Side-chain changes in a minibinder against dUTP diphosphatase

The starting design was a helical minibinder of 64 residues, modelled against dUTP diphosphatase from Pseudomonadota.

Target sequence: MELKVKKLHPEALLPRYGSEYAGCFDLHALLPETGGARLLPGDSLVVRTGLAFEIPASWSMDVFSRSGHGFKNGVRLANCVGIIDADYRGEVMVKLVNEGKAPLDILHGDRIAQAKLVPAPLVHFVEVEELGETARGEGGFGSTGVSA

Starting binder sequence: GFSLDRLRTIAIQQALLRDARKYAGEENARQAEAMVAEVLTPEEMQFFREHVFTREETRELVRQ

Here is the predicted structure of the unmutated complex.
């Protein structure tokens, strides 16, 4: 499966899978003039990737925080998950929020997010009065594993 | 007046927008500016539009 990507800046980095079994590819910061940025606790910052994508029809590109940013720095995407529709041809940009206690330095070329293609079939909604029965039924989290 | 930390953030966001206008075209630059407006307060956004940091001033602010 191919994903067409356009560099919008000569210093933009193509996405890369970080390991053999990576679930997402990495997106990198485009900060050519400043070389970097500092994201202070309680602050937000817009960062560009310098990339635009041609996402296949019936797919989306979903953009997530890096796990290292989340666990170590308390830094996340402002919108939690960015969902990029198949007809979007604009630049992929992220807004990072620092909810941690220490500054985070972001250098040009640093990994700032991760993304994946996700099947996104459109559905036809059919309103019903009843749903089919299952063993789980209306049971929630742990309904079959929680002792009474 | 803005703190040095806020001036640094404004300068970084100006540099981002300047690069977008130069390389990514007007539509991408307009989208970048719209996103920056969500990071800055209204007062900061007014300053952002009215005061353009030089490249040297931006580098000095970022170096701190």

The binder lay across the target's strands and neighbouring loops, mainly through its first two helices. Helix 1 ran from target Leu40 and Asp43, past Val46, Arg48 and Glu33, to His9. Helix 2 covered target Val46 and Met93 and reached Tyr88, Glu91 and Lys95, while helix 4 touched target Thr34.

All structures and outcomes here come from computational predictions assessed at the binding interface, not from measurements. Each variant was made from the running best and compared with it, and every change refers to the binder.

1. The variant with I12T, D19E and E38D was predicted to bind worse than the start. In helix 1, binder Thr12 still touched target Ala37, and the longer Glu19 hydrogen-bonded to target His9 but stayed near the like charge of target Glu33. In helix 2, binder Asp38 nearly lost touch with target Lys95. The new bond may not have offset that loss.

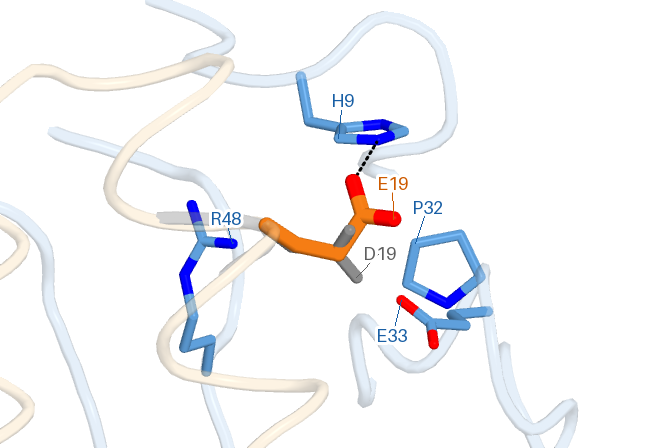
D19E is shown with target His9, Pro32, Glu33 and Arg48, with the old side chain in gray, the new one in orange and target residues in blue. Dashes in these pictures mark polar contacts in a single prediction; only those that persist from model to model count as bonds in the text.

2. D5N with L16V, both in helix 1, was predicted to be neutral, so the start remained the running best. Binder Asn5 stayed against target Leu40 and added a hydrogen bond to target Asp43. The shorter binder Val16 gave up target Val46 and Val47 but kept Arg48. Gains and losses may have cancelled.

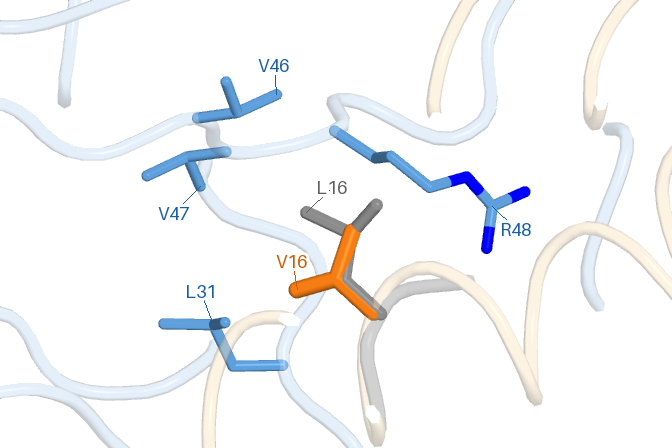
L16V is shown with target Leu31, Val46, Val47 and Arg48.

3. Y23W and M35F together came out behind in the prediction. Binder Trp23, late in helix 1, stayed against target His9 and Pro10 and hydrogen-bonded to His9. Binder Phe35 in helix 2 covered target Val46 and Met93, as methionine had. Although binder Asn28 lost its packing against target Glu91, salt bridges appeared elsewhere, so the contacts did not explain the decline.

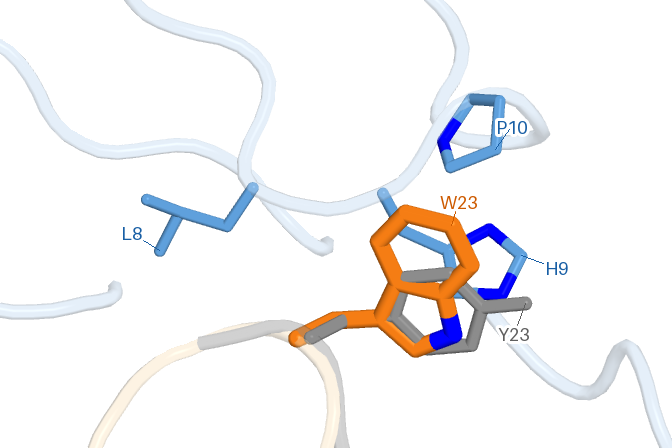
Y23W is shown with target Leu8, His9 and Pro10.

4. Pairing D5Q with L16V was predicted to be tolerated, with no clear gain, and was not kept. Binder Gln5 rested on target Leu40 as aspartate had, and binder Val16 again retained only target Arg48. Together with variant 2, this suggested that neither the charge at binder position 5 nor leucine's full reach at 16 was essential.

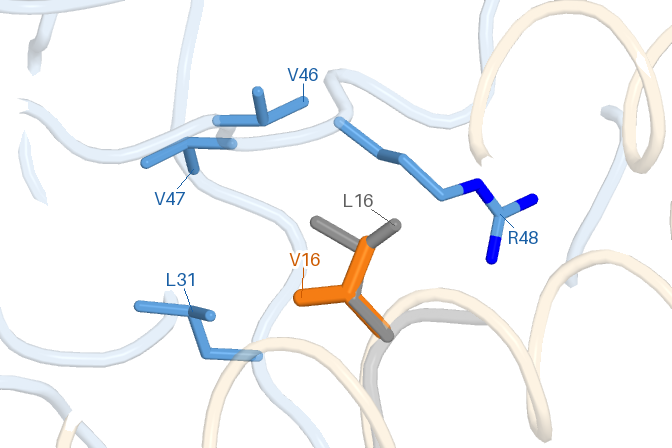
L16V is shown with target Leu31, Val46, Val47 and Arg48.

5. T9F with A32F was predicted to be severely damaging, and the binder could no longer be placed reliably. Binder Thr9 in helix 1 had only grazed target Asp43 and Leu45, while Ala32 in helix 2 had touched target Met93. Either new ring might have crowded the interface, but this variant could not tell them apart.

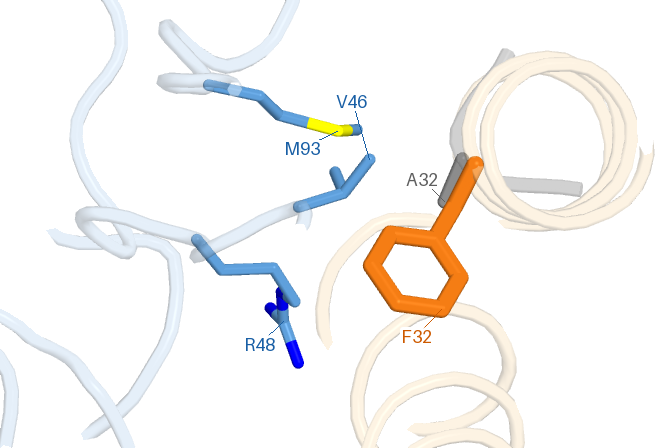
A32F is shown with target Val46, Arg48 and Met93.

6. With Q13N, L16E and V39I, the binder was predicted to bind far worse. Binder Glu16 formed a salt bridge with target Arg48 and a hydrogen bond to target Thr34, while binder Ile39 in helix 2 kept target Ser44 and Lys95 but lost Leu45. The shorter binder Asn13 lost glutamine's hydrogen bond to the target Val46 backbone and most of its packing. Helix 1 may have loosened its hold on that strand.

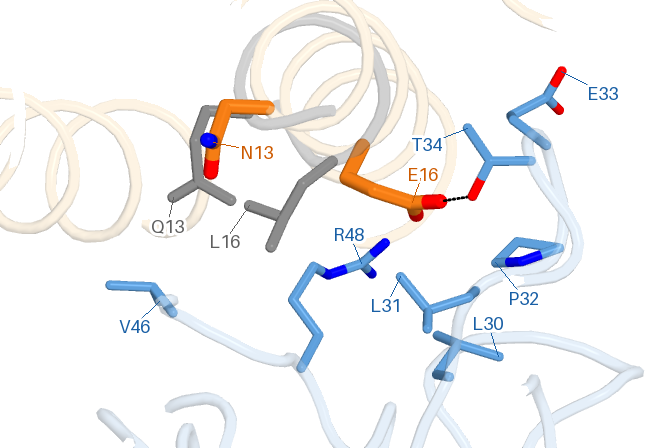
L16E and Q13N are shown with target Leu31, Thr34, Val46 and Arg48.

7. The combination of D19S, A24G and V62F fell far behind in the prediction and gave no dependable binding mode. It removed an acid near target Glu33, stripped the methyl group that touched target Leu8 from the binder's loop, and put a ring where binder Val62 had met target Thr34. Added flexibility or bulk may have outweighed any relief from charge repulsion.

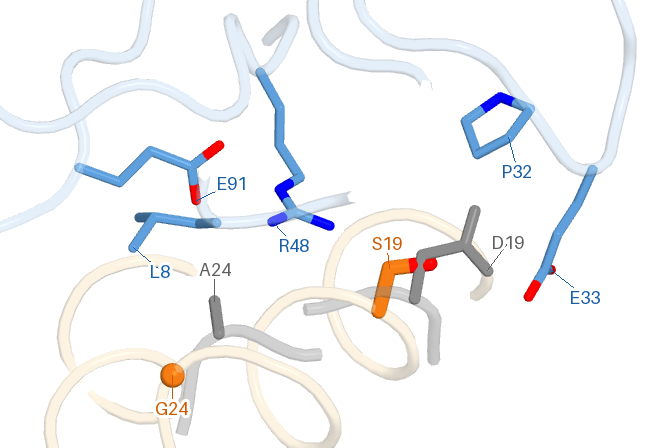
D19S and A24G are shown with target Leu8, Pro32, Glu33 and Arg48.

8. R18N plus A24W was predicted to be strongly deleterious, leaving the binder's position uncertain. Asparagine could not reproduce the salt bridge from binder Arg18 to target Glu33, and tryptophan may have been too large for the spot binder Ala24 had occupied beside target Leu8.

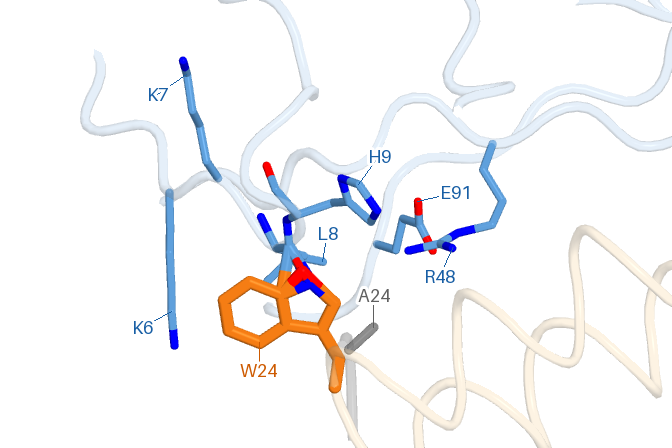
A24W is shown with target Lys7, Leu8, His9 and Arg48.

9. A32F and V39I, both in helix 2, were predicted to be beneficial and became part of the running best. Where alanine had reached only target Met93, binder Phe32 also covered Val46 and Arg48. Binder Ile39 added target Val46 to valine's contacts with Ser44, Leu45 and Lys95, and binder Glu38 gained a salt bridge with target Lys95. Fuller nonpolar cover of the strands probably helped. Both changes had appeared in poor variants, which cast suspicion on their earlier companions: T9F, and Q13N or L16E.

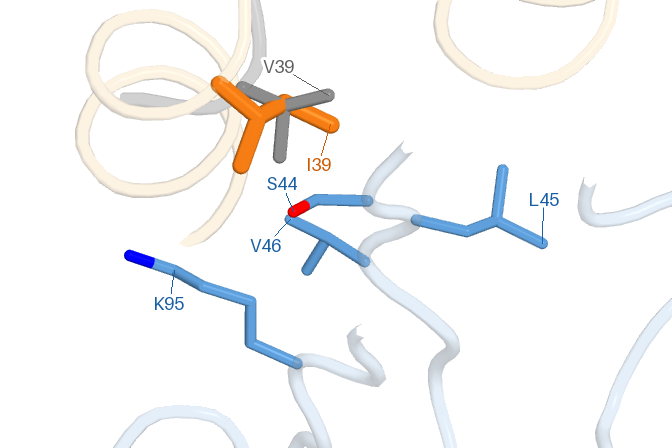
V39I is shown with target Ser44, Leu45, Val46 and Lys95.

10. A15Q with F32Y was predicted to bind far worse than the new running best, and no convincing complex emerged. Binder Ala15 had sat against target Glu33, where glutamine may have lacked room. Tyrosine added a polar hydroxyl to the ring lying on target Val46, Arg48 and Met93, another possible source of the trouble.

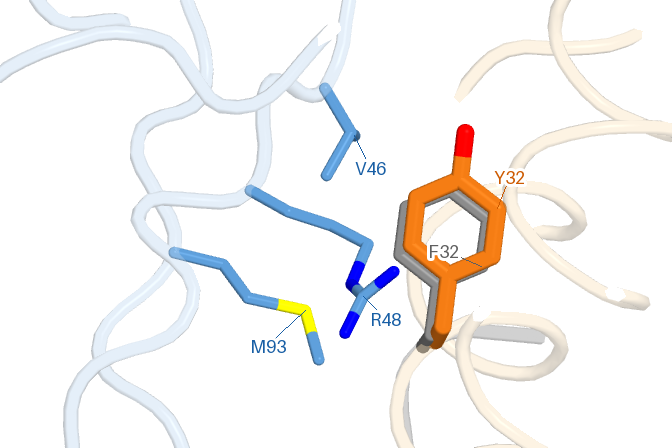
F32Y is shown with target Val46, Arg48 and Met93.

11. Y23F, F32Y and E38Q together came out far behind in the prediction. Binder Phe23 kept tyrosine's contacts with target His9 and Pro10, but the uncharged Gln38 lost the salt bridge to target Lys95. Binder Tyr32 hydrogen-bonded to the target Val46 backbone, while binder Gln13 lost its own bond there. Since both variants with Tyr32 fared badly, the hydroxyl seemed ill-suited, though it was never tested alone.

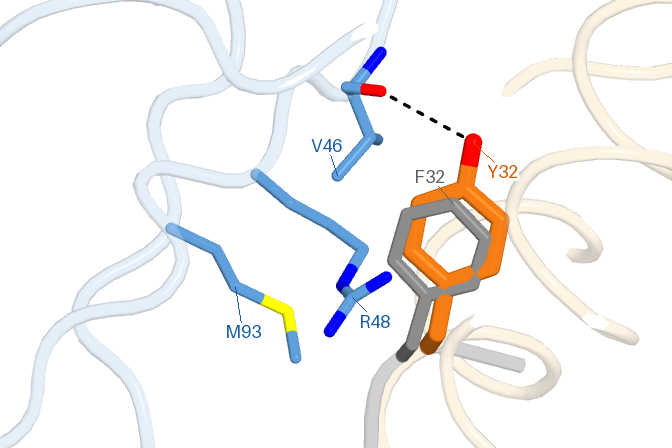
F32Y is shown with target Val46, Arg48 and Met93.

12. The changes Q13M, M35V and I39E were predicted to be highly damaging, with no trustworthy placement of the binder. Methionine could not replace the hydrogen bond from binder Gln13 to target Val46, valine shortened the side chain over target Val46 and Met93, and glutamate put a charge where binder Ile39 had packed. All three plausibly weakened the hold on the same strand.

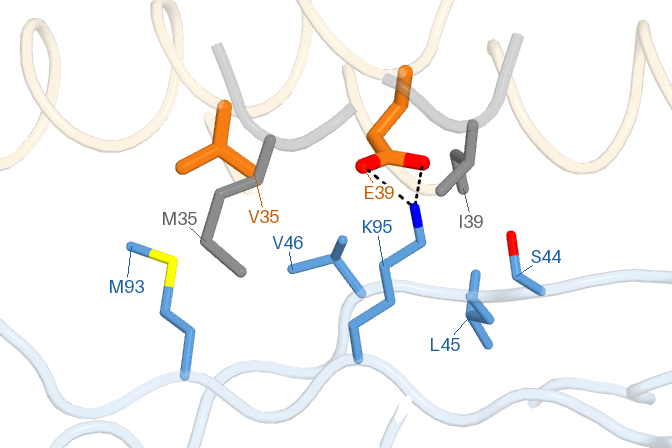
I39E and M35V are shown with target Ser44, Leu45, Val46, Met93 and Lys95.

13. T9I with R63K was predicted to be advantageous, and both changes were carried forward. Binder Ile9 packed against target Asp43, replacing the hydrogen bond threonine had made in the running best. Position 63, in helix 4, had no consistent target contact before or after. Binder Arg55 gained a salt bridge with target Glu33, though some contacts faded elsewhere. The new packing and charge pairing were plausible, but unseparated, sources of the gain.

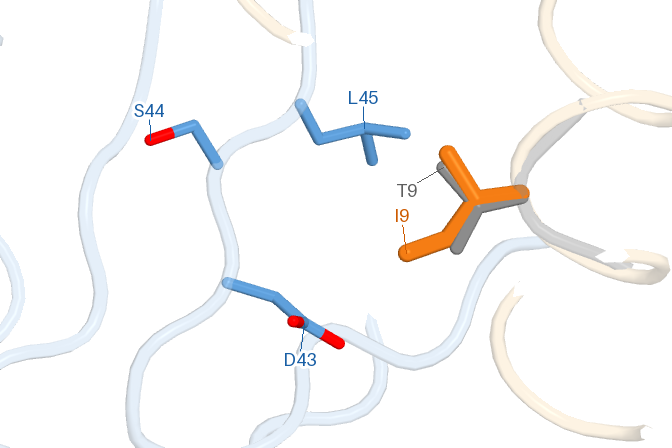
T9I is shown with target Asp43, Ser44 and Leu45.

14. Combining A20E and V62Q was predicted to be severely deleterious, and the binding mode became uncertain. Binder Ala20 in helix 1 had rested on target Arg48, and Val62 on target Thr34. Glutamate might have been expected to pair with the arginine, but both changes put longer, polar side chains at what may have been snug nonpolar contacts.

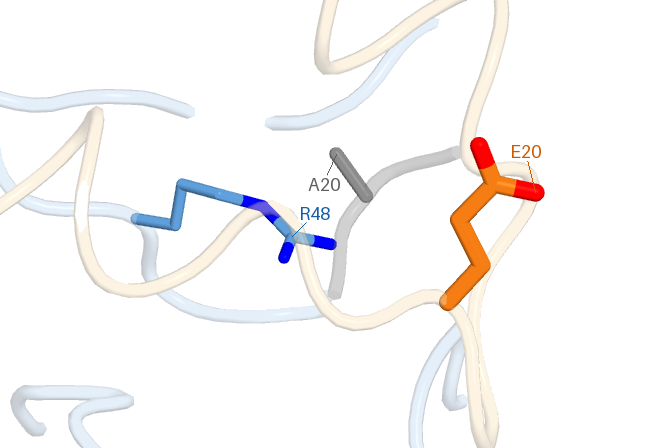
A20E is shown with target Arg48, with the variant laid onto the earlier design's pose.

15. A20S and V62T were together predicted to bind far worse, again without a reliable placement. Serine and threonine roughly preserved side-chain size but brought hydroxyls to the contacts with target Arg48 and Thr34. Bulk alone therefore seemed an unlikely explanation, and at least one of these sites may have needed a nonpolar surface.

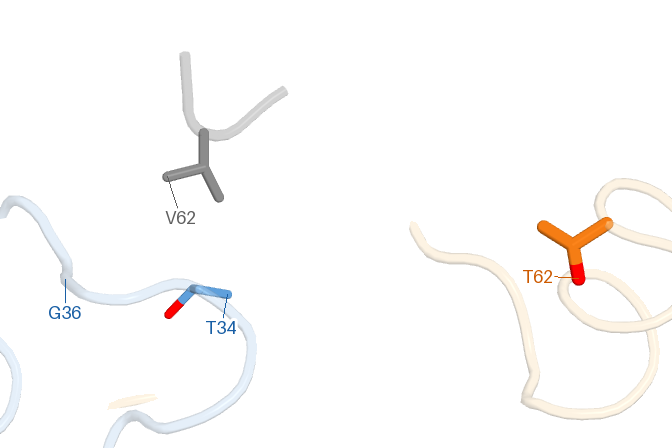
V62T is shown with target Thr34 and Gly36, with the variant laid onto the earlier design's pose.

16. The variant carrying L16S, Y23D and F48M came out ahead in the prediction and became the running best. Binder Ser16 largely gave up leucine's contacts with target Leu31 and Arg48. Binder Asp23 traded tyrosine's packing on target His9 and Pro10 for contact with Leu8 and His9 and a salt bridge with Arg48. Binder position 48, in helix 3, made no lasting target contact in either form. The new charge pair may have repaid the lost packing, although no change was tested alone.

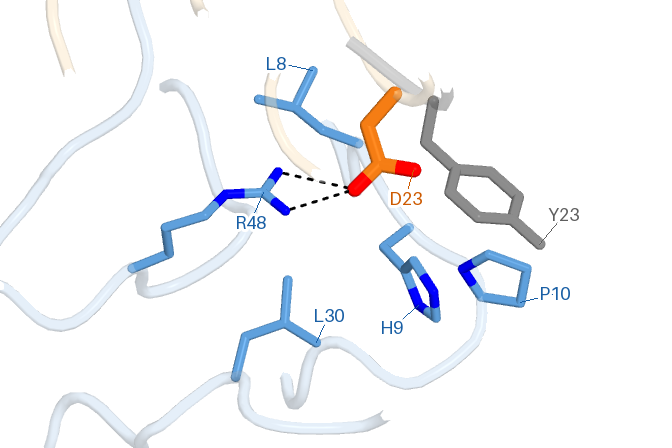
Y23D is shown with target Leu8, His9, Pro10 and Arg48.

17. E38I with I39H was predicted to be deleterious. Binder Ile38 could not keep the salt bridge to target Lys95. Binder His39 hydrogen-bonded to target Lys95 and the Ser44 backbone but lost contact with Leu45. These bonds apparently did not make up for the charge pair and nonpolar packing they replaced.

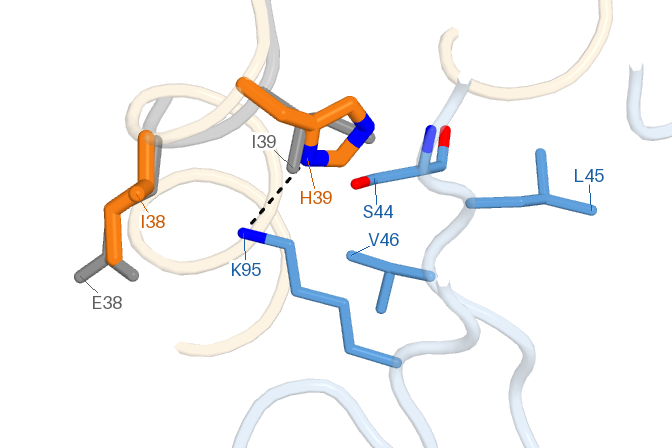
I39H and E38I are shown with target Ser44, Leu45, Val46 and Lys95.

18. With I39Q and T58A, the design was predicted to bind worse. Binder Gln39 hydrogen-bonded to the target Ser44 backbone but no longer packed against Leu45 or Lys95. Binder position 58, in helix 4, only brushed target Thr34 either way, and binder Arg18 lost its salt bridge with target Glu33. Again, a hydrogen bond at 39 seemed a poor trade for isoleucine's packing.

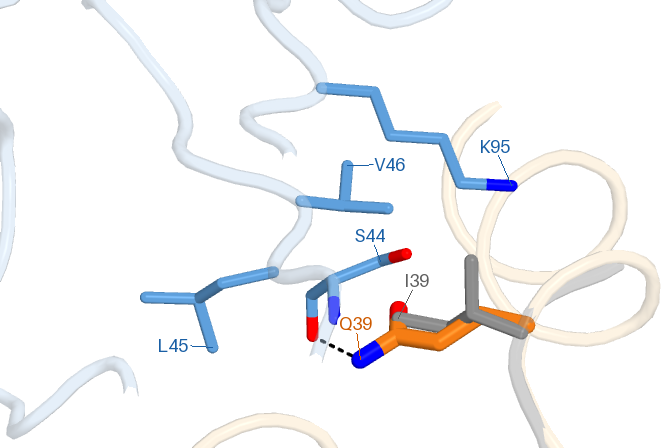
I39Q is shown with target Ser44, Leu45, Val46 and Lys95.

19. A20Q plus I39V came out behind in the prediction. Binder Gln20 stayed on target Arg48 and hydrogen-bonded to target Glu91, showing that a longer side chain could fit there. The smaller binder Val39 lost target Leu45, and binder Ala24 lost target Leu8. Thinner packing may have outweighed the added bond.

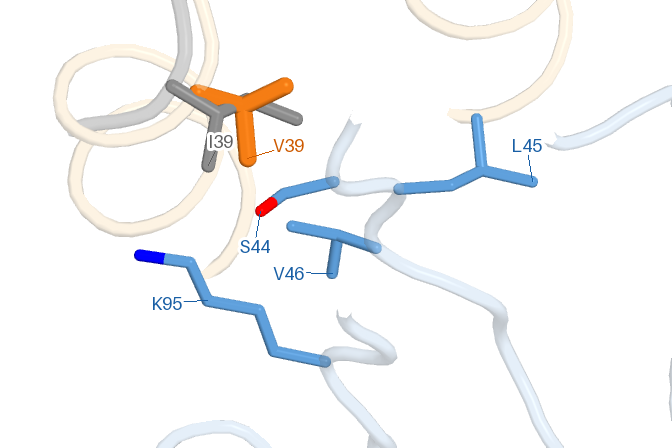
I39V is shown with target Ser44, Leu45, Val46 and Lys95.

The overall best was variant 16, which carried T9I, L16S, Y23D, A32F, V39I, F48M and R63K. It was predicted to bind far better than the start, with a confidently modelled interface.

Final binder sequence: GFSLDRLRIIAIQQASLRDARKDAGEENARQFEAMVAEILTPEEMQFMREHVFTREETRELVKQ

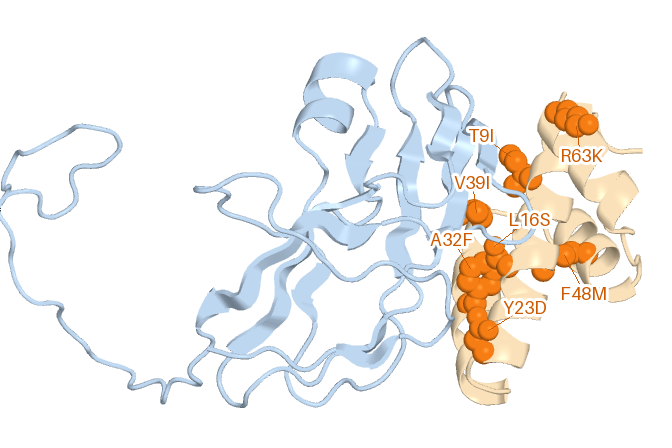
The whole final complex is shown with the target in pale blue, the binder in pale orange and the side chains that differ from the start as orange spheres.

For this target, the predictions favored nonpolar cover of the strand surface around target Leu45, Val46 and Met93, supplied by binder Phe32, Met35, Val36 and Ile39. Binder Gln13 and Ile9 lay along the same strand, against target Leu45 and Asp43. Around this core, the favored design matched the target's charges: binder Asp23 with target Arg48, binder Glu38 with target Lys95, binder Arg6 with target Asp43, and binder Arg18 and Arg55 with target Glu33. It kept small nonpolar residues at binder positions 15, 20, 24 and 62, whereas positions 5 and 16 allowed some variety.

Because changes always came in groups, the cautions are inferences. The predictions disfavored variants with phenylalanine at binder position 9, tyrosine at 32, a polar or charged residue at 39, or a replacement for Gln13, Ala20, Ala24, Glu38 or Val62. They also gave little reason to chase new hydrogen bonds at the expense of existing packing or salt bridges.